User: The target is a DUF3874 domain-containing protein from Paraprevotella.

Target sequence: CPAEEAFARHFRAARPDEEALSVSLPELIALLRKRQPGTLTSIGMQEFSRALVAAGVERRHTEKGNRYQIVPLKTSNSYNQHFCKKS

Starting antibody Fv, numbered sequentially along each chain: VH: EVQLVESGGGLVQPGGSLRLSCAASGFDDNKYRKHWVRQAPGKGLEWVASISPYNGDTSYADSVKGRFTISADTSKNTAYLQMNSLRAEDTAVYYCARSEPVLDDSFNVFRIFDYWGQGTLVTVSS VL: DIQMTQSPSSLSASVGDRVTITCRASQSIGYNLAWYQQKPGKAPKLLIYSADTLQSGVPSRFSGSRSGTDFTLTISSLQPEDFATYYCQQYDDSKNTATFGQGTKVEIK

A model of the two together, with the target as the first chain:
């Protein structure tokens, strides 16, 4: 749940009918680490990918590789605990 | 590979009309906002218009509002620029470009133009 | 509206020179600035985004920096293929509009 909590603090899964930010796992991890230093320091890429997919994030194969479809939250008061209560 | 190919440029008299097309191909090419950017001979780049593939939202430079209309046909992966009431100052190479959203360190969304077409020349002259 | 003022409008330089181009925003834009290179008869090519992040495949002699509303593109050792016109670009996400600087032409001395 730490990976899901770190993600959900700042992002949500994009809906199919809205424009998404398309990011790779290394890009997303770097963004989260900049926002909250010390987070995700030892997570494996497959572990993080499974957490995002389980949280409903679409993984899409693109011309730039596998990329995850996310939307930034405008406030960080959203919803972190809800992801982890189900795992 | 992402490709953008413009067509429809040519010579037109002032007050005339012209329709430009931008055919896109590549992975998920109907998922990106499309733009027109023009460049008058010997001059700099001027952004002209954009359209969202998701809701059809459009935006225009003040210099073209009311005269130009951007549209898209997502089934053909094609964007269009309908140019009416053309003036000599509209003479330019018109580029089609795709924007990619990026985040800054504060999670603000910012757009870059990562793919461009070859451009099509529009000449407005008596 | 946000205006981008680019300087100089042109410069002459020799291969191996250090070249600096400046772009000033009329108000704070954070790091939301990109740099493009354009050669005659070609479409622009993205060099740098987010003020200081190098696009994939761009040589490391290119770098970008920000000081407040002043942005700088630097070419540390000018090469023959770098003679081109350079543009800065800002994107206003609230209006979905973009603004380019007027360009800087780098010519061979």

All structures and binding outcomes here are computed rather than measured.

Is the VH K31P+F107W variant predicted to bind more tightly than the starting design?

Model: No, predicted binding is weaker. VH K31, in CDR-H1, lies against target R60 despite their like charges, while VH F107, in CDR-H3, rests on target H10, F11, L31 and R35. The variant cannot be placed reliably, so its contacts are unknown and neither edit can be singled out. Both are dropped.

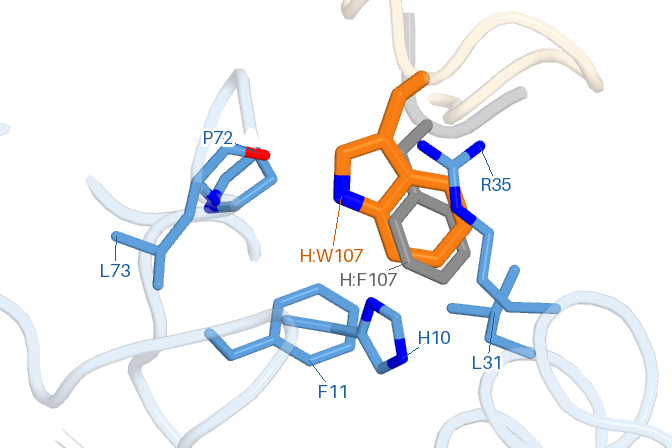
VH F107W near target H10, F11, L31 and R35, with the old side chain gray, the new one orange and target residues blue. Only one of the repeated predictions is pictured each time, with dashes for its possible hydrogen bonds; a bond that most other predictions lack is treated as absent in the text.

User: Say we put VH D28Y into the binder. Gain, loss or no real change?

Model: No real change is predicted. VH D28, in CDR-H1, has no lasting contact with the target, whereas tyrosine reaches target R60 and T62. That extra contact apparently adds little, and the starting design stays.

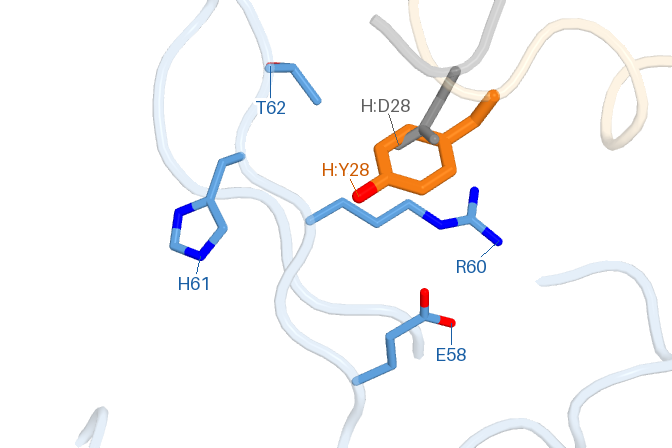
VH D28Y with target E58, R60, H61 and T62.

User: What verdict would you give VH K31F?

Model: Unfavourable; predicted binding goes down. Phenylalanine removes the positive charge beside target R60, yet the modelled binding position becomes uncertain. Both variants that replace this lysine fare worse, so its long, flexible side chain may suit the site despite the repulsion. VH K31 stays.

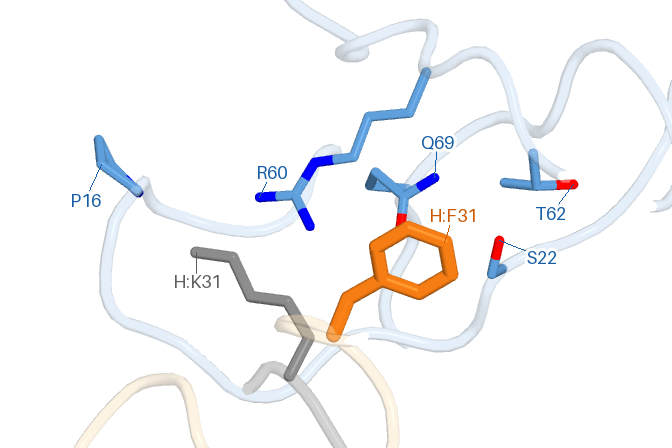
VH K31F with target R60, T62 and Q69.

User: If the best design so far acquires VH F27Y+F107R, which way does binding move?

Model: Probably nowhere; the prediction stays flat. In CDR-H1, VH Y27 keeps the phenylalanine's contacts with target H61, T62 and E63. VH R107 gives up the ring's contacts with target H10, F11 and L31 and only grazes R35. The contacts do not explain why this costs so little, though one edit could be offsetting the other. Neither is kept.

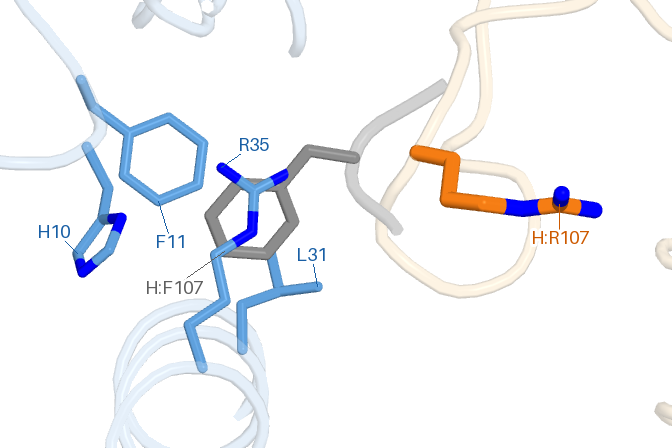
VH F107R with target H10, F11, L31 and R35.

User: Does the VH E100M variant bind more tightly in the model?

Model: No, it is predicted to bind more weakly. VH E100, in CDR-H3, forms a salt bridge with K64 in a target loop. Methionine is similar in length but uncharged, and the variant has no dependable placement. The charge pair probably helps anchor CDR-H3, and the glutamate stays.

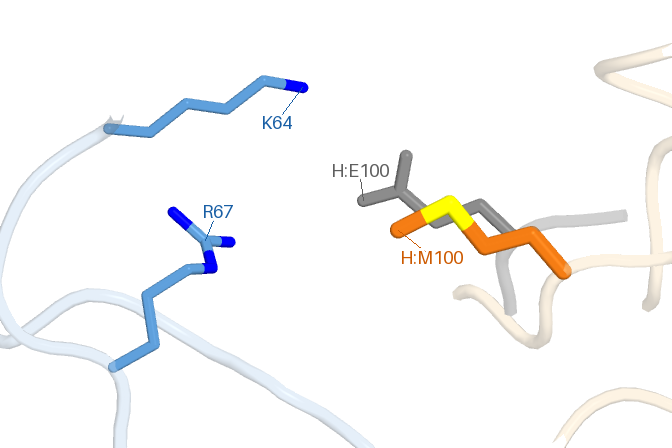
VH E100M with target K64 and R67.

User: Suppose we introduce VH D105N+F107P. Gain, loss or neither?

Model: A large predicted loss. VH D105, in CDR-H3, makes a salt bridge with K34 on a target helix, close to where VH F107 meets L31 and R35. Asparagine removes the charge, while proline removes the aromatic ring and constrains the backbone. Either could be responsible, and the modelled complex is too uncertain to show new contacts. Both are discarded.

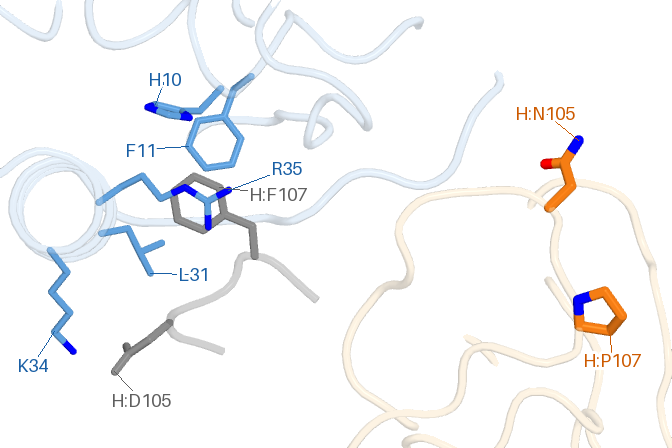
VH D105N+F107P, laid onto the earlier design's pose, with target H10, F11, L31, K34 and R35.

User: How would you judge VH F107L+R111H?

Model: Unfavourable, with lower predicted binding. Leucine keeps VH position 107 hydrophobic but offers less surface than phenylalanine. VH R111, also in CDR-H3, forms a salt bridge with target E19, which a shorter, mostly neutral histidine would struggle to maintain. No reliable arrangement emerges to test either explanation, and the pair is left out.

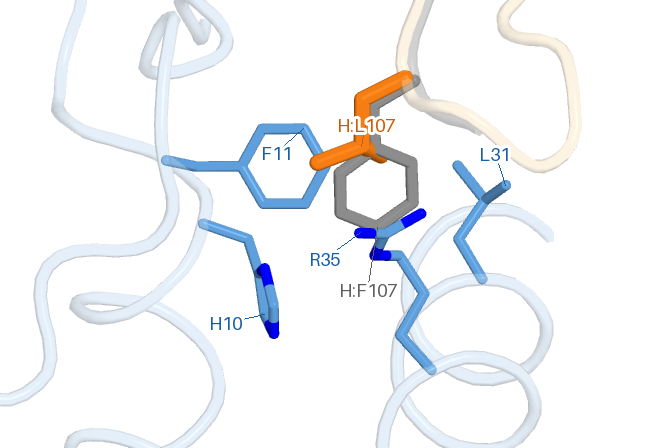
VH F107L with target H10, F11, L31 and R35.

User: Where would VH Y54T+F107Y take binding?

Model: Downward, the prediction says. VH Y54, in CDR-H2, lies along the target's acidic D17, E18 and E19 loop, and threonine is probably too small to cover it. The other edit adds a hydroxyl to the VH F107 ring. The variant's position is uncertain and the two effects cannot be separated, so the starting design remains.

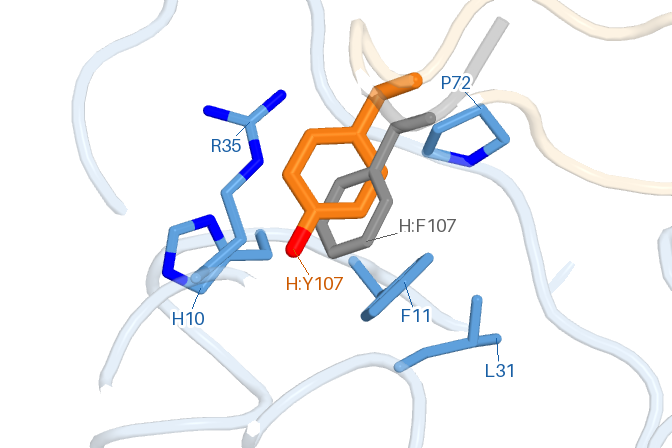
VH F107Y with target H10, F11, L31, R35 and P72.

User: Is tighter binding expected from VH D104N+Y115E?

Model: No, weaker binding is expected. Both positions are in CDR-H3, at the margin of the interface: VH D104 brushes target L31, and VH Y115 brushes target E63 and K64. The variant finds no trustworthy placement, and such light contacts do not explain the decline. Neither edit is retained.

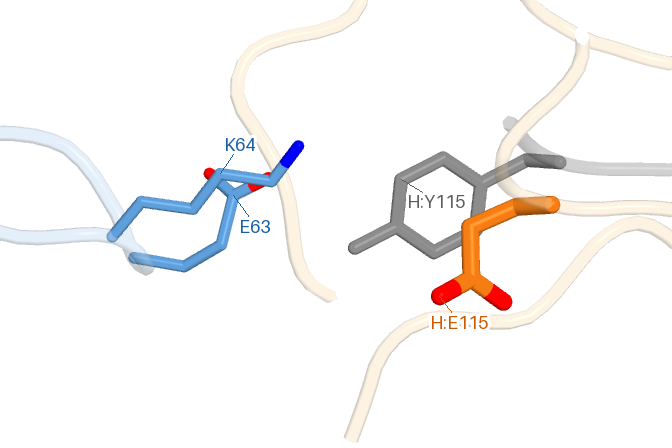
VH Y115E with target E63 and K64.

User: Say we make VH D29S+F107W. Gain, loss or no real change?

Model: A predicted gain. VH W107 keeps the contacts with target H10, F11 and R35, trades L31 for P72, and hydrogen-bonds to the backbone of target L73. Tryptophan offers a broader ring system than phenylalanine, plus an NH that can donate such a bond. VH position 29, in CDR-H1, makes no steady contact before or after.

The tryptophan is the visible explanation, but it is never tested alone, and it also appears in the weaker variant with VH K31P. The credit belongs to the pair, which is carried forward in the best design so far.

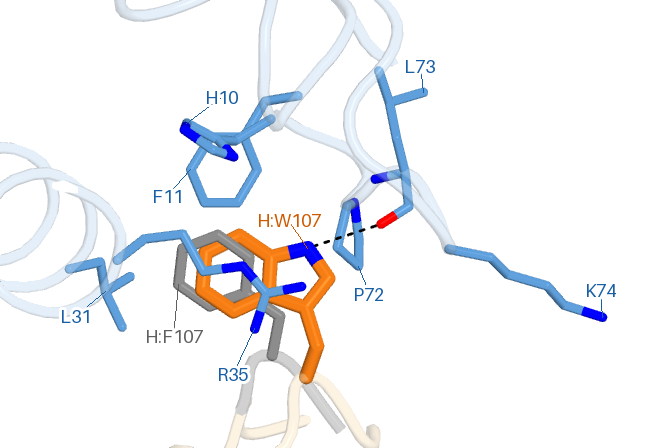
VH F107W with target H10, F11, R35, P72 and L73.

User: What is the verdict on adding VH P101L+V109T?

Model: Favourable; predicted binding goes up. Both sit in CDR-H3. In the design being edited, VH P101 contacts target E19 and L21, and VH V109 only skims P72. Afterwards, VH L101 keeps E19, while VH T109 lies against both L21 and P72. Removing proline may let the loop settle differently on these nonpolar strand residues, though neither edit is isolated. Both are carried forward.

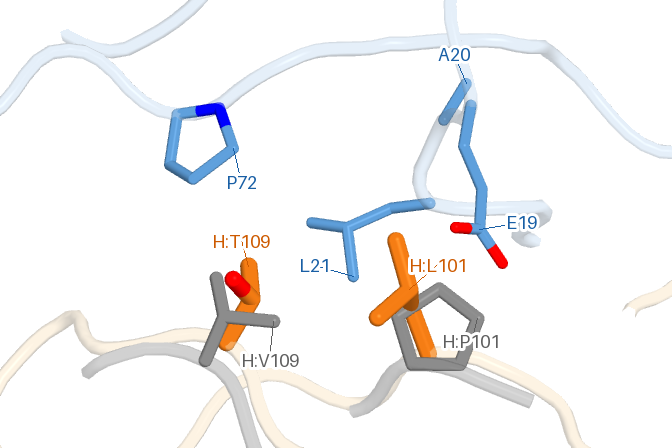
VH P101L+V109T with target E19, A20, L21 and P72.

User: If the best design so far takes on VH G26E+L101Y, which way does binding go?

Model: Sharply downward in the prediction. VH G26, in CDR-H1, just reaches target E63, so glutamate could bring two negative charges together. Tyrosine puts a bulky ring where VH L101 meets target E19. With no reliable model of the complex, this variant cannot tell the two possibilities apart, and both edits are dropped.

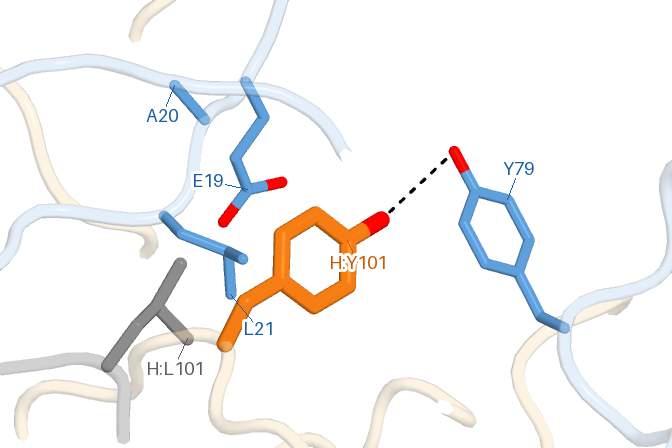
VH L101Y with target E19, A20, L21 and Y79.

User: Does the VH F110H variant bind more tightly than the best design so far?

Model: Yes, it is predicted to. Neither phenylalanine nor histidine at this CDR-H3 position holds a steady contact with the target, and neighbouring VH T109 even loses its contact with target L21. The contacts therefore do not explain the gain, which may come indirectly from the loop's shape. VH F110H is carried forward.

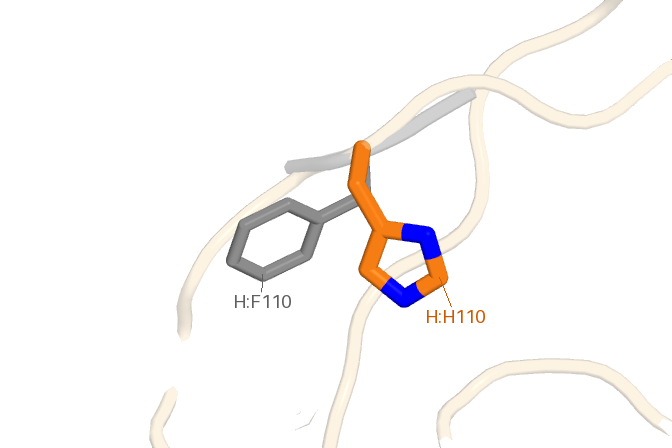
VH F110H, with no target residue close enough to be drawn.

User: And with VH T109R, is it a gain, a loss or no real change?

Model: A predicted loss. VH T109 now only brushes target P72, and arginine makes no lasting contact at all. So small a contact hardly accounts for the result; a long, charged side chain may fit this part of the loop less well than compact threonine or valine. The threonine stays.

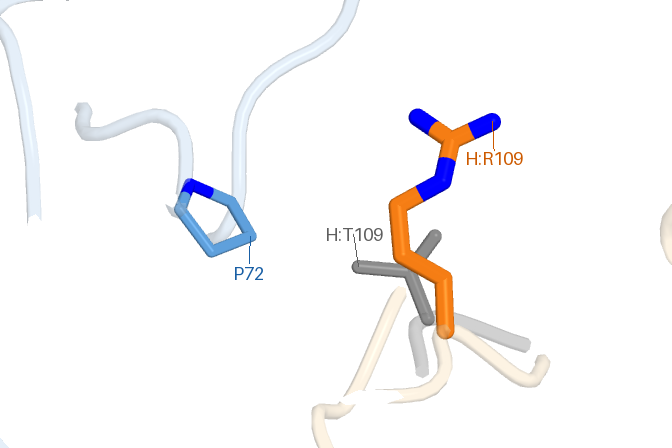
VH T109R with target P72.

User: How would you rate VH L103Q+T109V?

Model: Strongly unfavourable; predicted binding falls a long way. VH L103, in CDR-H3, nestles among target F11, L21, L31 and P72, a hydrophobic cluster. Glutamine keeps L21 and P72 but loses F11 and L31. VH V109 makes fuller contact than the threonine, meeting target L21 and P72, without rescuing the variant. A polar amide in the cluster is the likelier cause, although it is not tested alone. Neither edit is kept.

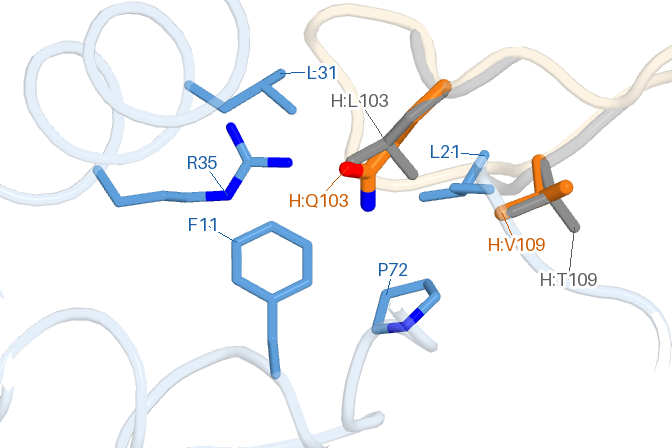
VH L103Q+T109V with target F11, L21, L31 and P72.

User: Which direction does binding move with VH L101Y on its own?

Model: Steeply downward, as modelled. The tyrosine leaves leucine's contact with target E19 for A20 and L21, and VH D105 gains packing against target K34. Despite these new contacts, the ring seems a poorer fit than leucine. This edit could be enough to explain the earlier drop with VH G26E, whose own effect remains unknown. VH L101 stays.

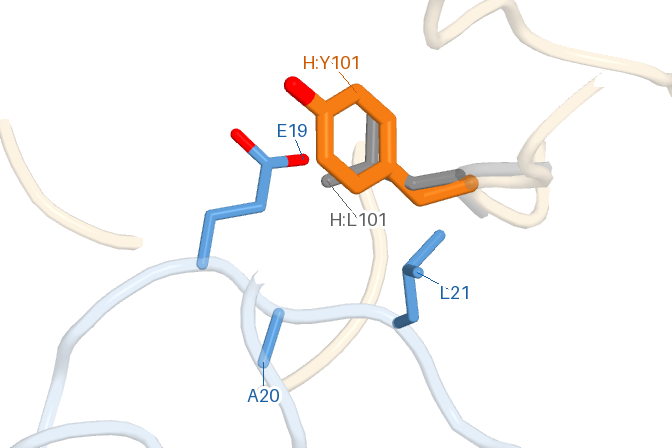
VH L101Y with target E19, A20 and L21.

User: Is VH L103E+W107Y predicted to tighten binding?

Model: No, predicted binding is far weaker. VH E103 forms a salt bridge with target R35 and still touches L21, but loses F11, L31 and P72. VH Y107 gives up target H10, F11, P72 and the hydrogen bond to L73, instead lying against K34 and R35 and hydrogen-bonding to the K34 backbone. The binder shifts, and VH L101 loses target E19. The new polar contacts seem a poor exchange for the hydrophobic ones, though the loss cannot be assigned to one edit. Both are discarded.

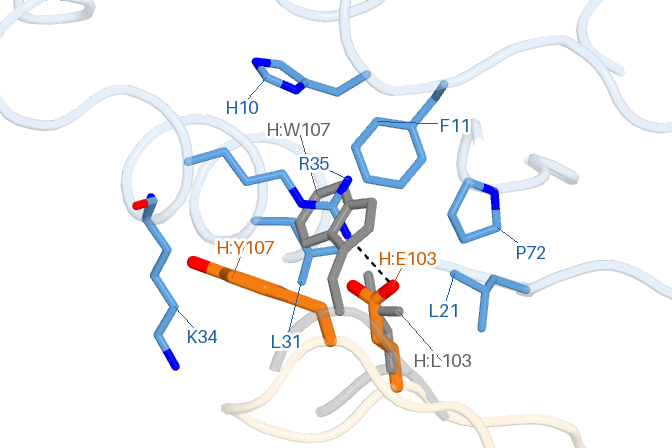
VH L103E+W107Y with target H10, F11, L21, L31, K34, R35 and P72.

User: Which design is best overall, and what does this target want from a binder?

Model: The best carries VH D29S+P101L+F107W+V109T+F110H, with VL unchanged. It is predicted to bind far better than the start, through a confidently modelled interface.

Final sequence: VH: EVQLVESGGGLVQPGGSLRLSCAASGFDSNKYRKHWVRQAPGKGLEWVASISPYNGDTSYADSVKGRFTISADTSKNTAYLQMNSLRAEDTAVYYCARSELVLDDSWNTHRIFDYWGQGTLVTVSS VL: DIQMTQSPSSLSASVGDRVTITCRASQSIGYNLAWYQQKPGKAPKLLIYSADTLQSGVPSRFSGSRSGTDFTLTISSLQPEDFATYYCQQYDDSKNTATFGQGTKVEIK

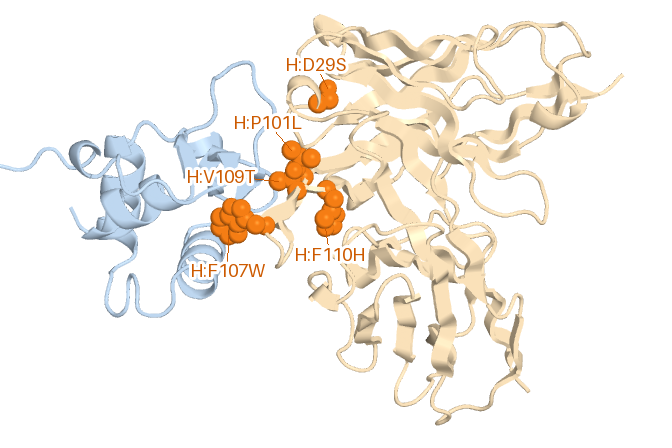
The whole final complex, with the target pale blue, the binder pale orange and side chains that differ from the start as orange spheres.

The predictions favour an interface led by CDR-H3, with a hydrophobic centre. Leucine at VH 103 fills the space among target F11, L21, L31 and P72. Tryptophan at VH 107, adopted together with VH S29, covers target H10, F11, R35 and P72 and bonds to the L73 backbone. Nearby, they favour leucine at VH 101, compact threonine at VH 109 and, for reasons the contacts do not reveal, histidine at VH 110.

Around that centre, they favour keeping complementary charges: VH E100 and D114 with target K64, VH D105 with target K34, VH R111 with target E19, and VH R98 with target E63. Of these, only VH E100 is tested alone. They also favour retaining VH Y54 along the target's acidic loop and VH K31 beside target R60.

The predictions argue against tyrosine at VH 101, arginine at VH 109, phenylalanine at VH 31 and loss of the charge at VH 100. Polar or charged replacements at VH 103 also look best avoided, since both variants carrying one are predicted to bind far more weakly, even when a new salt bridge forms.